# Side-chain swaps in a minibinder against a class II aldolase/adducin family protein

The target, a class II aldolase/adducin family protein from Eubacteriales: MFEEIRNQVLEQARLAETLGLCQSGGGNFSMIDRESGMVCMTPHDTDRFQMSWRDVLVTDLEGNVLEKGPGLKPTSEIEIHLAVYRAREDILAVAHTHAPYTSVFAGLSMEVKPVLTEAMTYYGRAPLAPFGTPSTPQLAENIVKTLGEKGVAAVMEKHGLITASPFGIWDAVRKNLYVEETAKAYFRMIQLVGIEHVPSIDMDELDRMTEMLGIR

The starting 68-residue minibinder: MPPILAPTASFLIFSFRNARDLSPRAFEFLKGYYEDYLRAHAGDTSDKRQELKRAFAAYERRFKRAHA

Computed backbone of the complex, before any changes:
């Protein structure tokens, strides 16, 4: 069931890994079929280049597994995906990664400052979601609150990055990449001039850009 | 947009079939990718291209009714 959606999830999980977003094979990726309410999600701890679309799991919004590859398990982080889908009916895909440069800021409990206008047109802001113990309801609740009604990206304190898309997994992965590219630029700016001297886009200007461009 | 990041017909078909309550600006953003796809694949006569056109037309009708 859901062969095309499961292929898209697998294809984009592979692309995310190729693009360097999945340090040490980390991360998890999902799409939802809103008509059925079924979620297609990458399995726990599996080599994405050795799996087929049948190895991508199918679950409902309560986390009941309806279809999976032999011996495969849901990601331990399944709830952060399901909670987003339950809270945001406009979202069709979620990408969670441990993107290397973004993870520096996650570890420092910092938002990735808006230092590149073009990247911001794709995701707007990536606010810091407060720490929650991995695999717990508190983490998922913190992410949902941080995303709010319109957000599509959050830096997860001490953890990594999550992005969401109203279009599909290709766009969730692109948003993940653009946050990471901004984090990389911000990291390099800090190295050149020191953290207190990094210029950024005015927050009022960013809000105008986000509203004008209809990001979300 | 680098070609590796551009959405394929299959991705866009999913988007148009599943999109919910897009703002007018979000719709124009997604439509832009659709138009770019058609231009980049102008000579393509595949069933997948036709499926994409049908998916877009169906979504555009729903969108226009919702925002009339």
């Amino acid at each position: 069931m859901f062969e095309e959606i499961r292929n898209q999830v697998l294809e984009q999980a592979r692309l995310a890994e190729t693009l360097g977003l999945c340090q040490s094979g980390g991360g998890n990726f999902s799409m939802i079929d809103r008509e059925s309410g079924m979620v297609c999600m990458t399995p726990h701890d599996t080599d994405r280049f050795q799996m087929s679309w049948r190895d991508v799991l199918v679950t409902d919004l309560e986390g009941n597994v309806l279809e999976k590859g032999p011996g495969l398990k849901p990601t331990s982080e399944i709830e952060i995906h399901l909670a987003v889908y339950r809270a945001r009916e406009d979202i069709l895909a979620v990408a969670h990664t441990h993107a290397p440069y973004t993870s520096v800021f996650a570890g420092l409990s910092m938002e990735v400052k808006p230092v590149l206008t073009e990247a911001m047109t794709y995701y707007g802001r990536a606010p810091l979601a407060p720490f929650g113990t991995p695999s717990t309801p508190q983490l998922a609740e913190n992410i949902v609150k941080t995303l709010g009604e319109k957000g599509v990206a959050a830096v997860m304190e001490k953890h990594g990055l999550i992005t969401a898309s109203p279009f599909g997994i290709w766009d969730a992965v692109r948003k993940n990449l653009y946050v990471e590219e901004t984090a990389k630029a911000y990291f390099r700016m800090i190295q050149l001039v020191g953290i207190e001297h990094v210029p950024s886009i005015d927050m009022d200007e960013l809000d105008r850009m986000t509203e004008m461009l209809g990001i979300r | 947009m680098p070609p590796i990041l551009a959405p394929t017909a299959s991705f866009l078909i999913f988007s148009f079939r599943n999109a919910r309550d897009l703002s007018p600006r979000a719709f124009e953003f997604l439509k832009g990718y659709y138009e770019d796809y058609l231009r980049a694949h102008a000579g393509d006569t595949s069933d997948k291209r036709q499926e994409l056109k049908r998916a877009f037309a169906a979504y555009e009708r729903r969108f226009k009714r919702a925002h009339a």

The binder's opening loop lay against target Leu15, Trp170, Arg174 and Leu177. Its first helix set Phe14 among target Ile5, Met31, Leu92 and Gly168, while Ser15 hydrogen-bonded to target Trp170 and the Phe167 backbone. Its second helix also covered those two aromatic residues.

All structures and binding changes were computed, not measured, and reflect how a model judged each variant's interface. Each design was made from and compared with the best so far, called the parent sequence.

Design 1. The swap p.Met1Tyr replaced a loop residue that rested on target Arg174. The result was a better predicted binder and became the parent sequence. Tyr1 met target Tyr122, suggesting a useful aromatic contact. Elsewhere, binder Arg20 gained a salt bridge to target Glu89, and binder Leu22 left target Phe167.

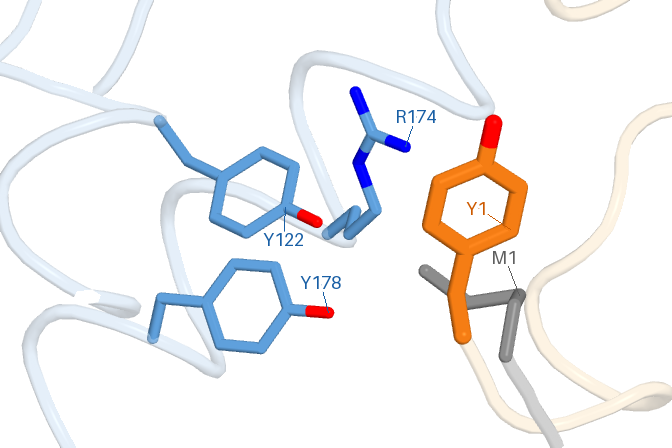
The p.Met1Tyr swap, with the old side chain gray, the new one orange, and target Tyr122, Arg174 and Tyr178 blue. The close-ups each come from a single predicted structure, whose polar contacts are dashed; the description keeps to bonds found in a majority of the models.

Design 2. Two loop swaps, p.Leu5Gly and p.Arg20Val, removed a leucine touching target Leu177 and an arginine touching target Arg34 and Glu89. The calculation strongly disfavored the pair. The binder could not be placed reliably; losing the hydrophobic contact, the salt bridge or both may have been responsible.

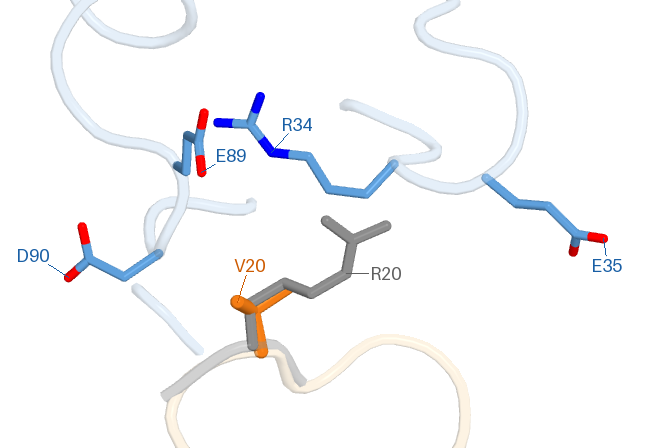
The p.Arg20Val swap near target Arg34, Glu89 and Asp90.

Design 3. In the second helix, p.Arg25Gly changed a residue against target Gly214, and p.Tyr33Val changed one that touched target Trp170 and hydrogen-bonded to Arg174. Together they were predicted to be harmless, and the parent sequence stayed. Val33 kept the Trp170 contact, while Gly25 only grazed the target. A new backbone hydrogen bond between binder Ala26 and target Gly214 may have offset the losses.

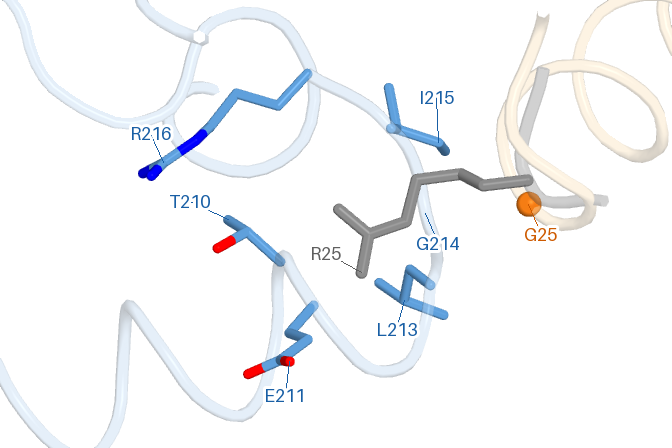
The p.Arg25Gly swap beside target Leu213 and Gly214.

Design 4. Here p.Leu5Met altered the contact with target Leu177, and p.Leu12Pro replaced a first-helix residue with no steady target partner. This was a far poorer predicted binder, with no dependable binding arrangement. Proline lacks the amide hydrogen that helical bonding needs and may have disrupted the helix, although its effect was not isolated.

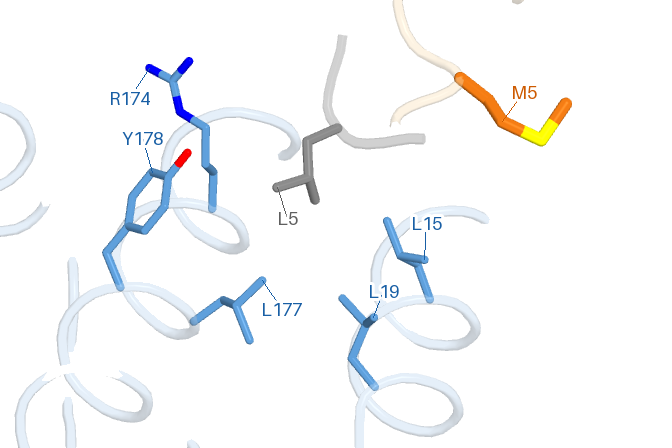
The p.Leu5Met swap, overlaid on the parent sequence's pose, near target Arg174 and Leu177.

Design 5. The swaps p.Phe11Ile and p.Ala19Leu replaced a first-helix ring spanning target Gln8, Glu11, Gln12 and Trp170, and a loop alanine brushing target Leu92. They were expected to reduce affinity greatly. Ile11 retained only Gln8 and Trp170, and Leu19 reached target Phe167. Binder Phe14 lost target Gly168 and binder Arg20 lost its salt bridge, so either swap may have shifted the binder.

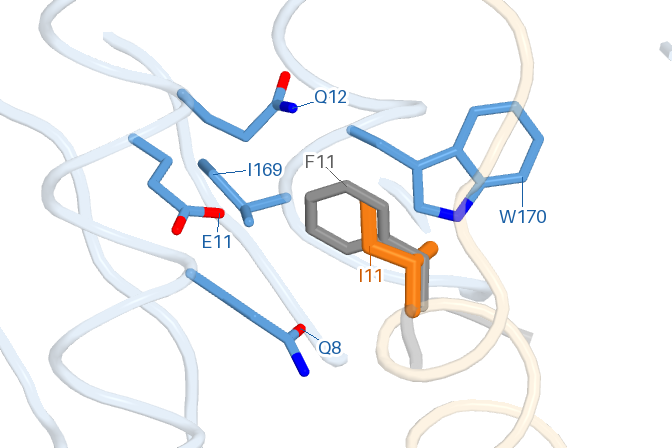
The p.Phe11Ile swap among target Gln8, Gln12 and Trp170.

Design 6. In the first helix, p.Ser10Tyr enlarged a residue that hydrogen-bonded to target Glu4 and, through its backbone, Gln8. The calculation disfavored it. Tyr10 lay against both, keeping the Gln8 bond and bonding to the Glu4 backbone, while binder Asn18 left target Leu92. A small polar group probably fitted this polar surface better.

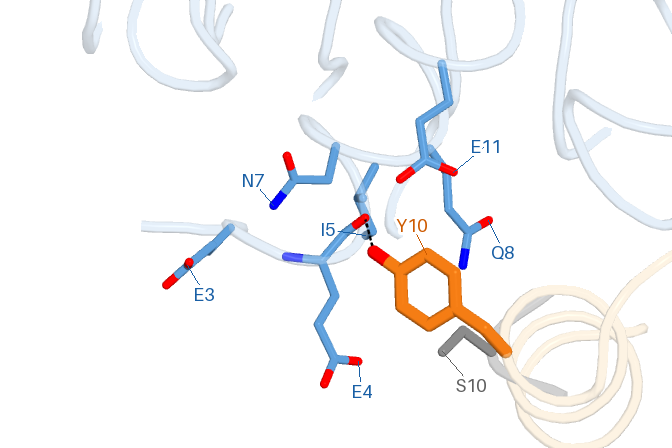
The p.Ser10Tyr swap beside target Glu4 and Gln8.

Design 7. Binder Ala26, in the second helix, sat against target Phe167 before the swap p.Ala26Gln. The change was predicted to be harmful. Gln26 still touched Phe167, now joined by binder Leu22, so the contacts alone did not explain the decline. Space beside the ring may have suited only a small residue.

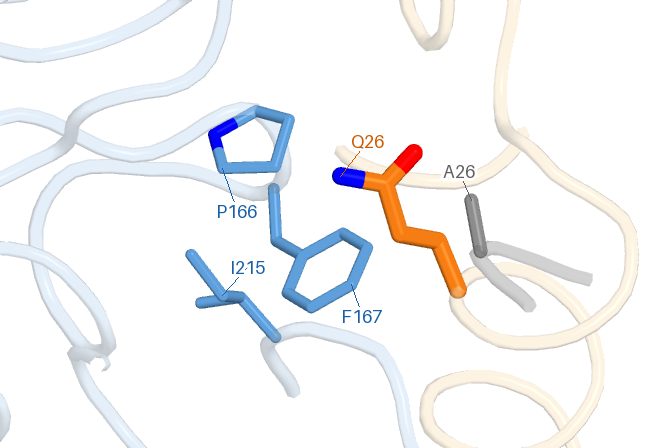
The p.Ala26Gln swap near target Pro166, Phe167 and Ile215.

Design 8. The swap p.Pro7Ile changed a loop residue on target Trp170, while p.Phe14Trp enlarged the ring among target Ile5, Met31, Leu92 and Gly168. A much poorer predicted binder resulted, and its placement was uncertain. Tryptophan may have overfilled the pocket, or the loop may have needed proline's rigidity.

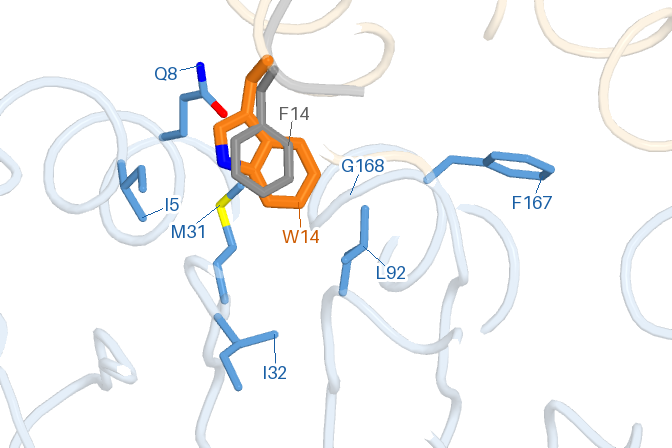
The p.Phe14Trp swap, overlaid on the parent sequence's pose, among target Ile5, Met31 and Leu92.

Design 9. This design combined p.Phe11Glu, at the ring spanning target Gln8, Glu11, Gln12 and Trp170, with p.Tyr33Val, at the contact with target Trp170 and Arg174. It was favored by the calculation and became the parent sequence. Binder Glu11 kept Gln8 and Trp170 and hydrogen-bonded to Gln12. Binder Val33 and Leu30 touched Trp170, although binder Ser10 lost its bond to target Glu4. The Gln12 bond plausibly helped, but neither swap was tested alone.

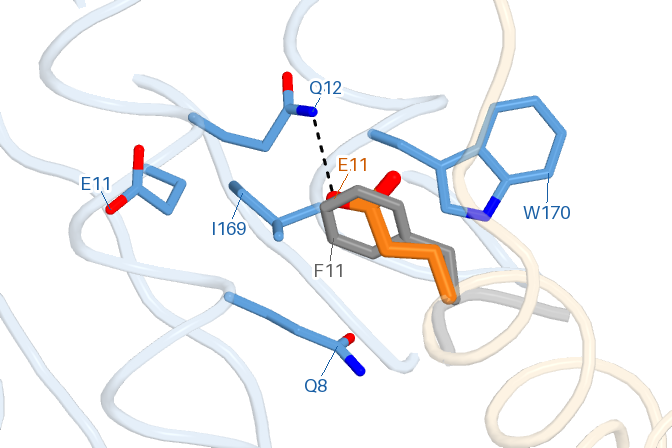
The p.Phe11Glu swap facing target Gln8, Gln12 and Trp170.

Design 10. In the opening loop, p.Ile4Leu altered a residue against target Leu15, and p.Thr8Ser one without a steady partner. Predicted binding was essentially unchanged, and neither swap was kept. Leu4 only brushed Leu15, Ser8 stayed free, and binder Arg25 and Phe29 lost target Glu211 and Arg216, respectively. Those contacts apparently contributed little.

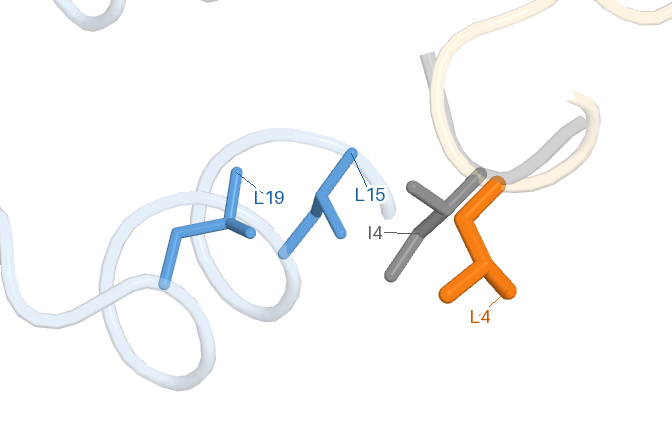
The p.Ile4Leu swap beside target Leu15 and Leu19.

Design 11. The swap p.Tyr1Met removed a tyrosine that by now touched target Tyr122 and hydrogen-bonded to Arg174, while p.Arg65Glu reversed a third-helix charge with no steady target contact. The pair was expected to enhance affinity and entered the parent sequence. Met1 lay on target Trp170 and Arg174, and Glu65 stayed off the interface. Because design 1 had favored tyrosine, methionine may have suited the altered interface, or Glu65 may have acted indirectly; the contacts did not settle which.

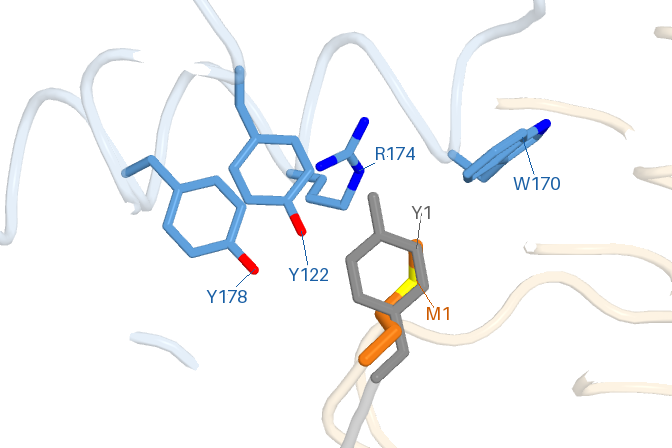
The p.Tyr1Met swap near target Tyr122, Trp170 and Arg174.

Design 12. Binder Leu5 now touched target Arg174, Leu177 and Tyr178, and binder Phe14 still filled its pocket; the swaps were p.Leu5Phe and p.Phe14Tyr. They made a poorer predicted binder. Both residues kept their partners, and Tyr14 added hydrogen bonds to the backbone of target Ile32 and Leu92, but binder Met1, Ser15 and Arg25 lost contacts. The new bonds perhaps failed to repay the cost of burying a hydroxyl or accommodating extra bulk.

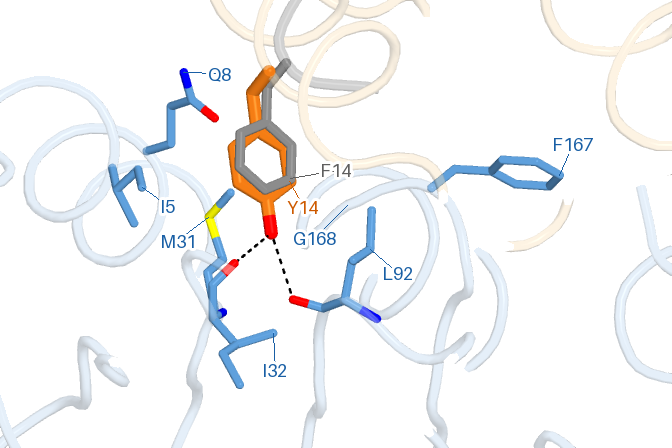
The p.Phe14Tyr swap among target Met31, Ile32 and Leu92.

Design 13. The single swap p.Arg25Gln replaced an arginine that now lay along target Ile215 and Arg216, bonding to the latter's backbone. The calculation was indifferent, and the parent sequence stood. Gln25 touched target Gly214 instead. As in design 3, arginine seemed dispensable against this target loop.

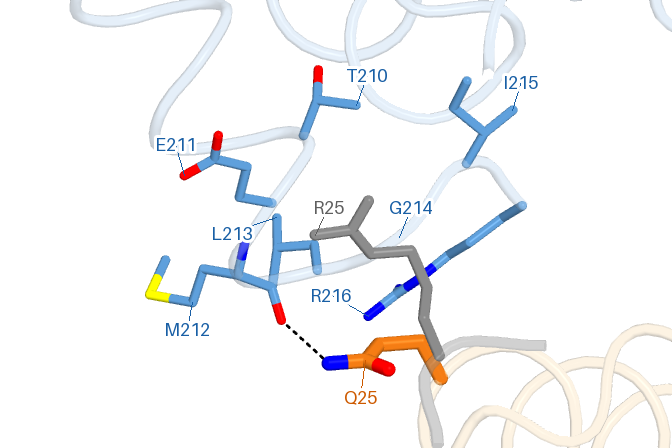
The p.Arg25Gln swap beside target Gly214, Ile215 and Arg216.

Design 14. Here p.Glu11Ser shortened the residue contacting target Gln8, Gln12 and Trp170, and p.Ala26Trp enlarged the one on target Phe167. The combination was predicted to be very harmful. Ser11 retained only Trp170, while Trp26 remained on Phe167, and binder Asp21 approached the like-charged target Asp90. Lost hydrogen bonding, crowding and repulsion could each have contributed.

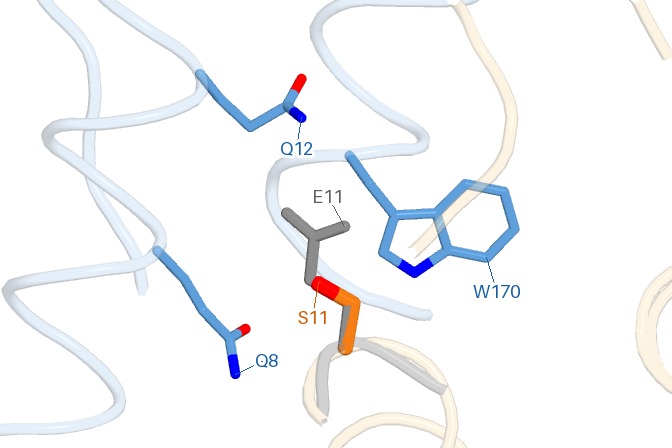
The p.Glu11Ser swap with target Gln8, Gln12 and Trp170.

Design 15. The swaps p.Leu5Met and p.Ala26Ile revisited the leucine on target Arg174, Leu177 and Tyr178 and the alanine on target Phe167. The calculation disfavored them. Met5 lost Tyr178, and although Ile26 kept Phe167, binder Leu30 and Val33 left target Trp170. Extra bulk at position 26 may have displaced the second helix, consistent with the other enlargements there.

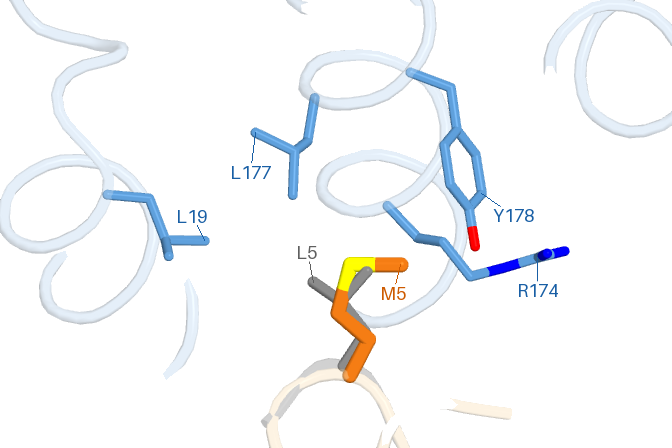
The p.Leu5Met swap near target Arg174, Leu177 and Tyr178.

Design 16. The swap p.Leu5Ile changed that same leucine, and p.Ser10Tyr replaced the serine whose backbone bonded to target Gln8. They were expected to reduce affinity. Ile5 kept only target Arg174, Tyr10 added target Glu4, and binder Met1 lost its contacts. Isoleucine's branching may have unsettled the loop, though p.Ser10Tyr had already been disfavored alone.

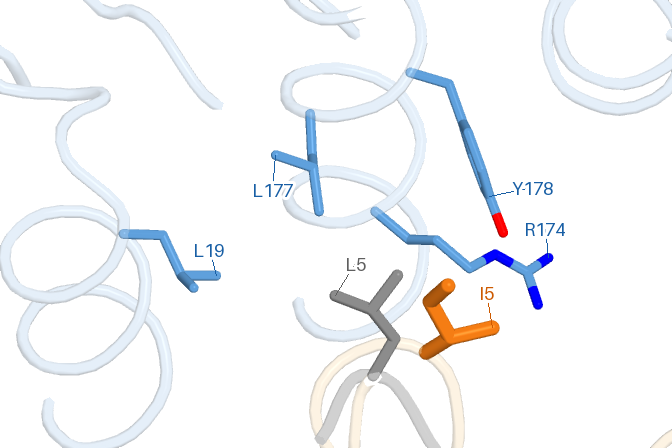
The p.Leu5Ile swap beside target Arg174, Leu177 and Tyr178.

Design 11 was the best overall, a far better predicted binder than the start, with a confidently modelled interface. It carried p.Phe11Glu, p.Tyr33Val and p.Arg65Glu, position 1 having returned to methionine.

Its sequence: MPPILAPTASELIFSFRNARDLSPRAFEFLKGVYEDYLRAHAGDTSDKRQELKRAFAAYERRFKEAHA

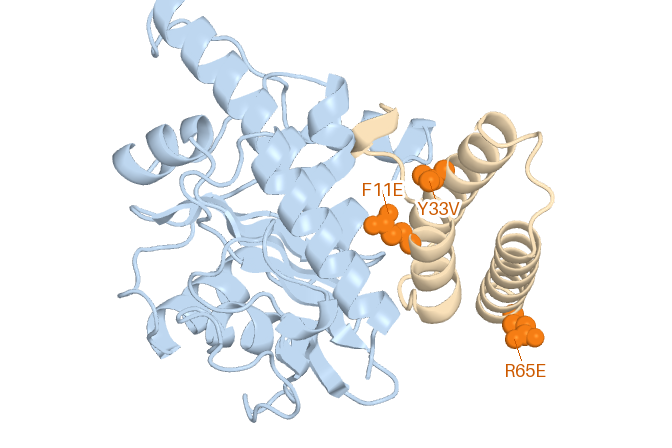
The final complex, with the target pale blue, the binder pale orange, and side chains differing from the start as orange spheres.

The predictions favored a binder that covered target Phe167 and Trp170 with nonpolar side chains at positions 7, 26, 29, 30 and 33, supported by hydrogen bonds from Ser15, which was never varied. The preferred binder had Phe14 in the hydrophobic pocket, Leu5 against target Leu177 and Tyr178, and Glu11 reaching target Gln12, although the evidence for these came from paired swaps. Small residues were favored at binder positions 10 and 26, whereas position 25 was tolerant and position 1 accepted methionine or tyrosine. The calculations argued against bulk at positions 10 and 26 and, less directly, against enlarging Phe14, replacing Leu5, losing the Arg20 salt bridge or putting proline within the first helix.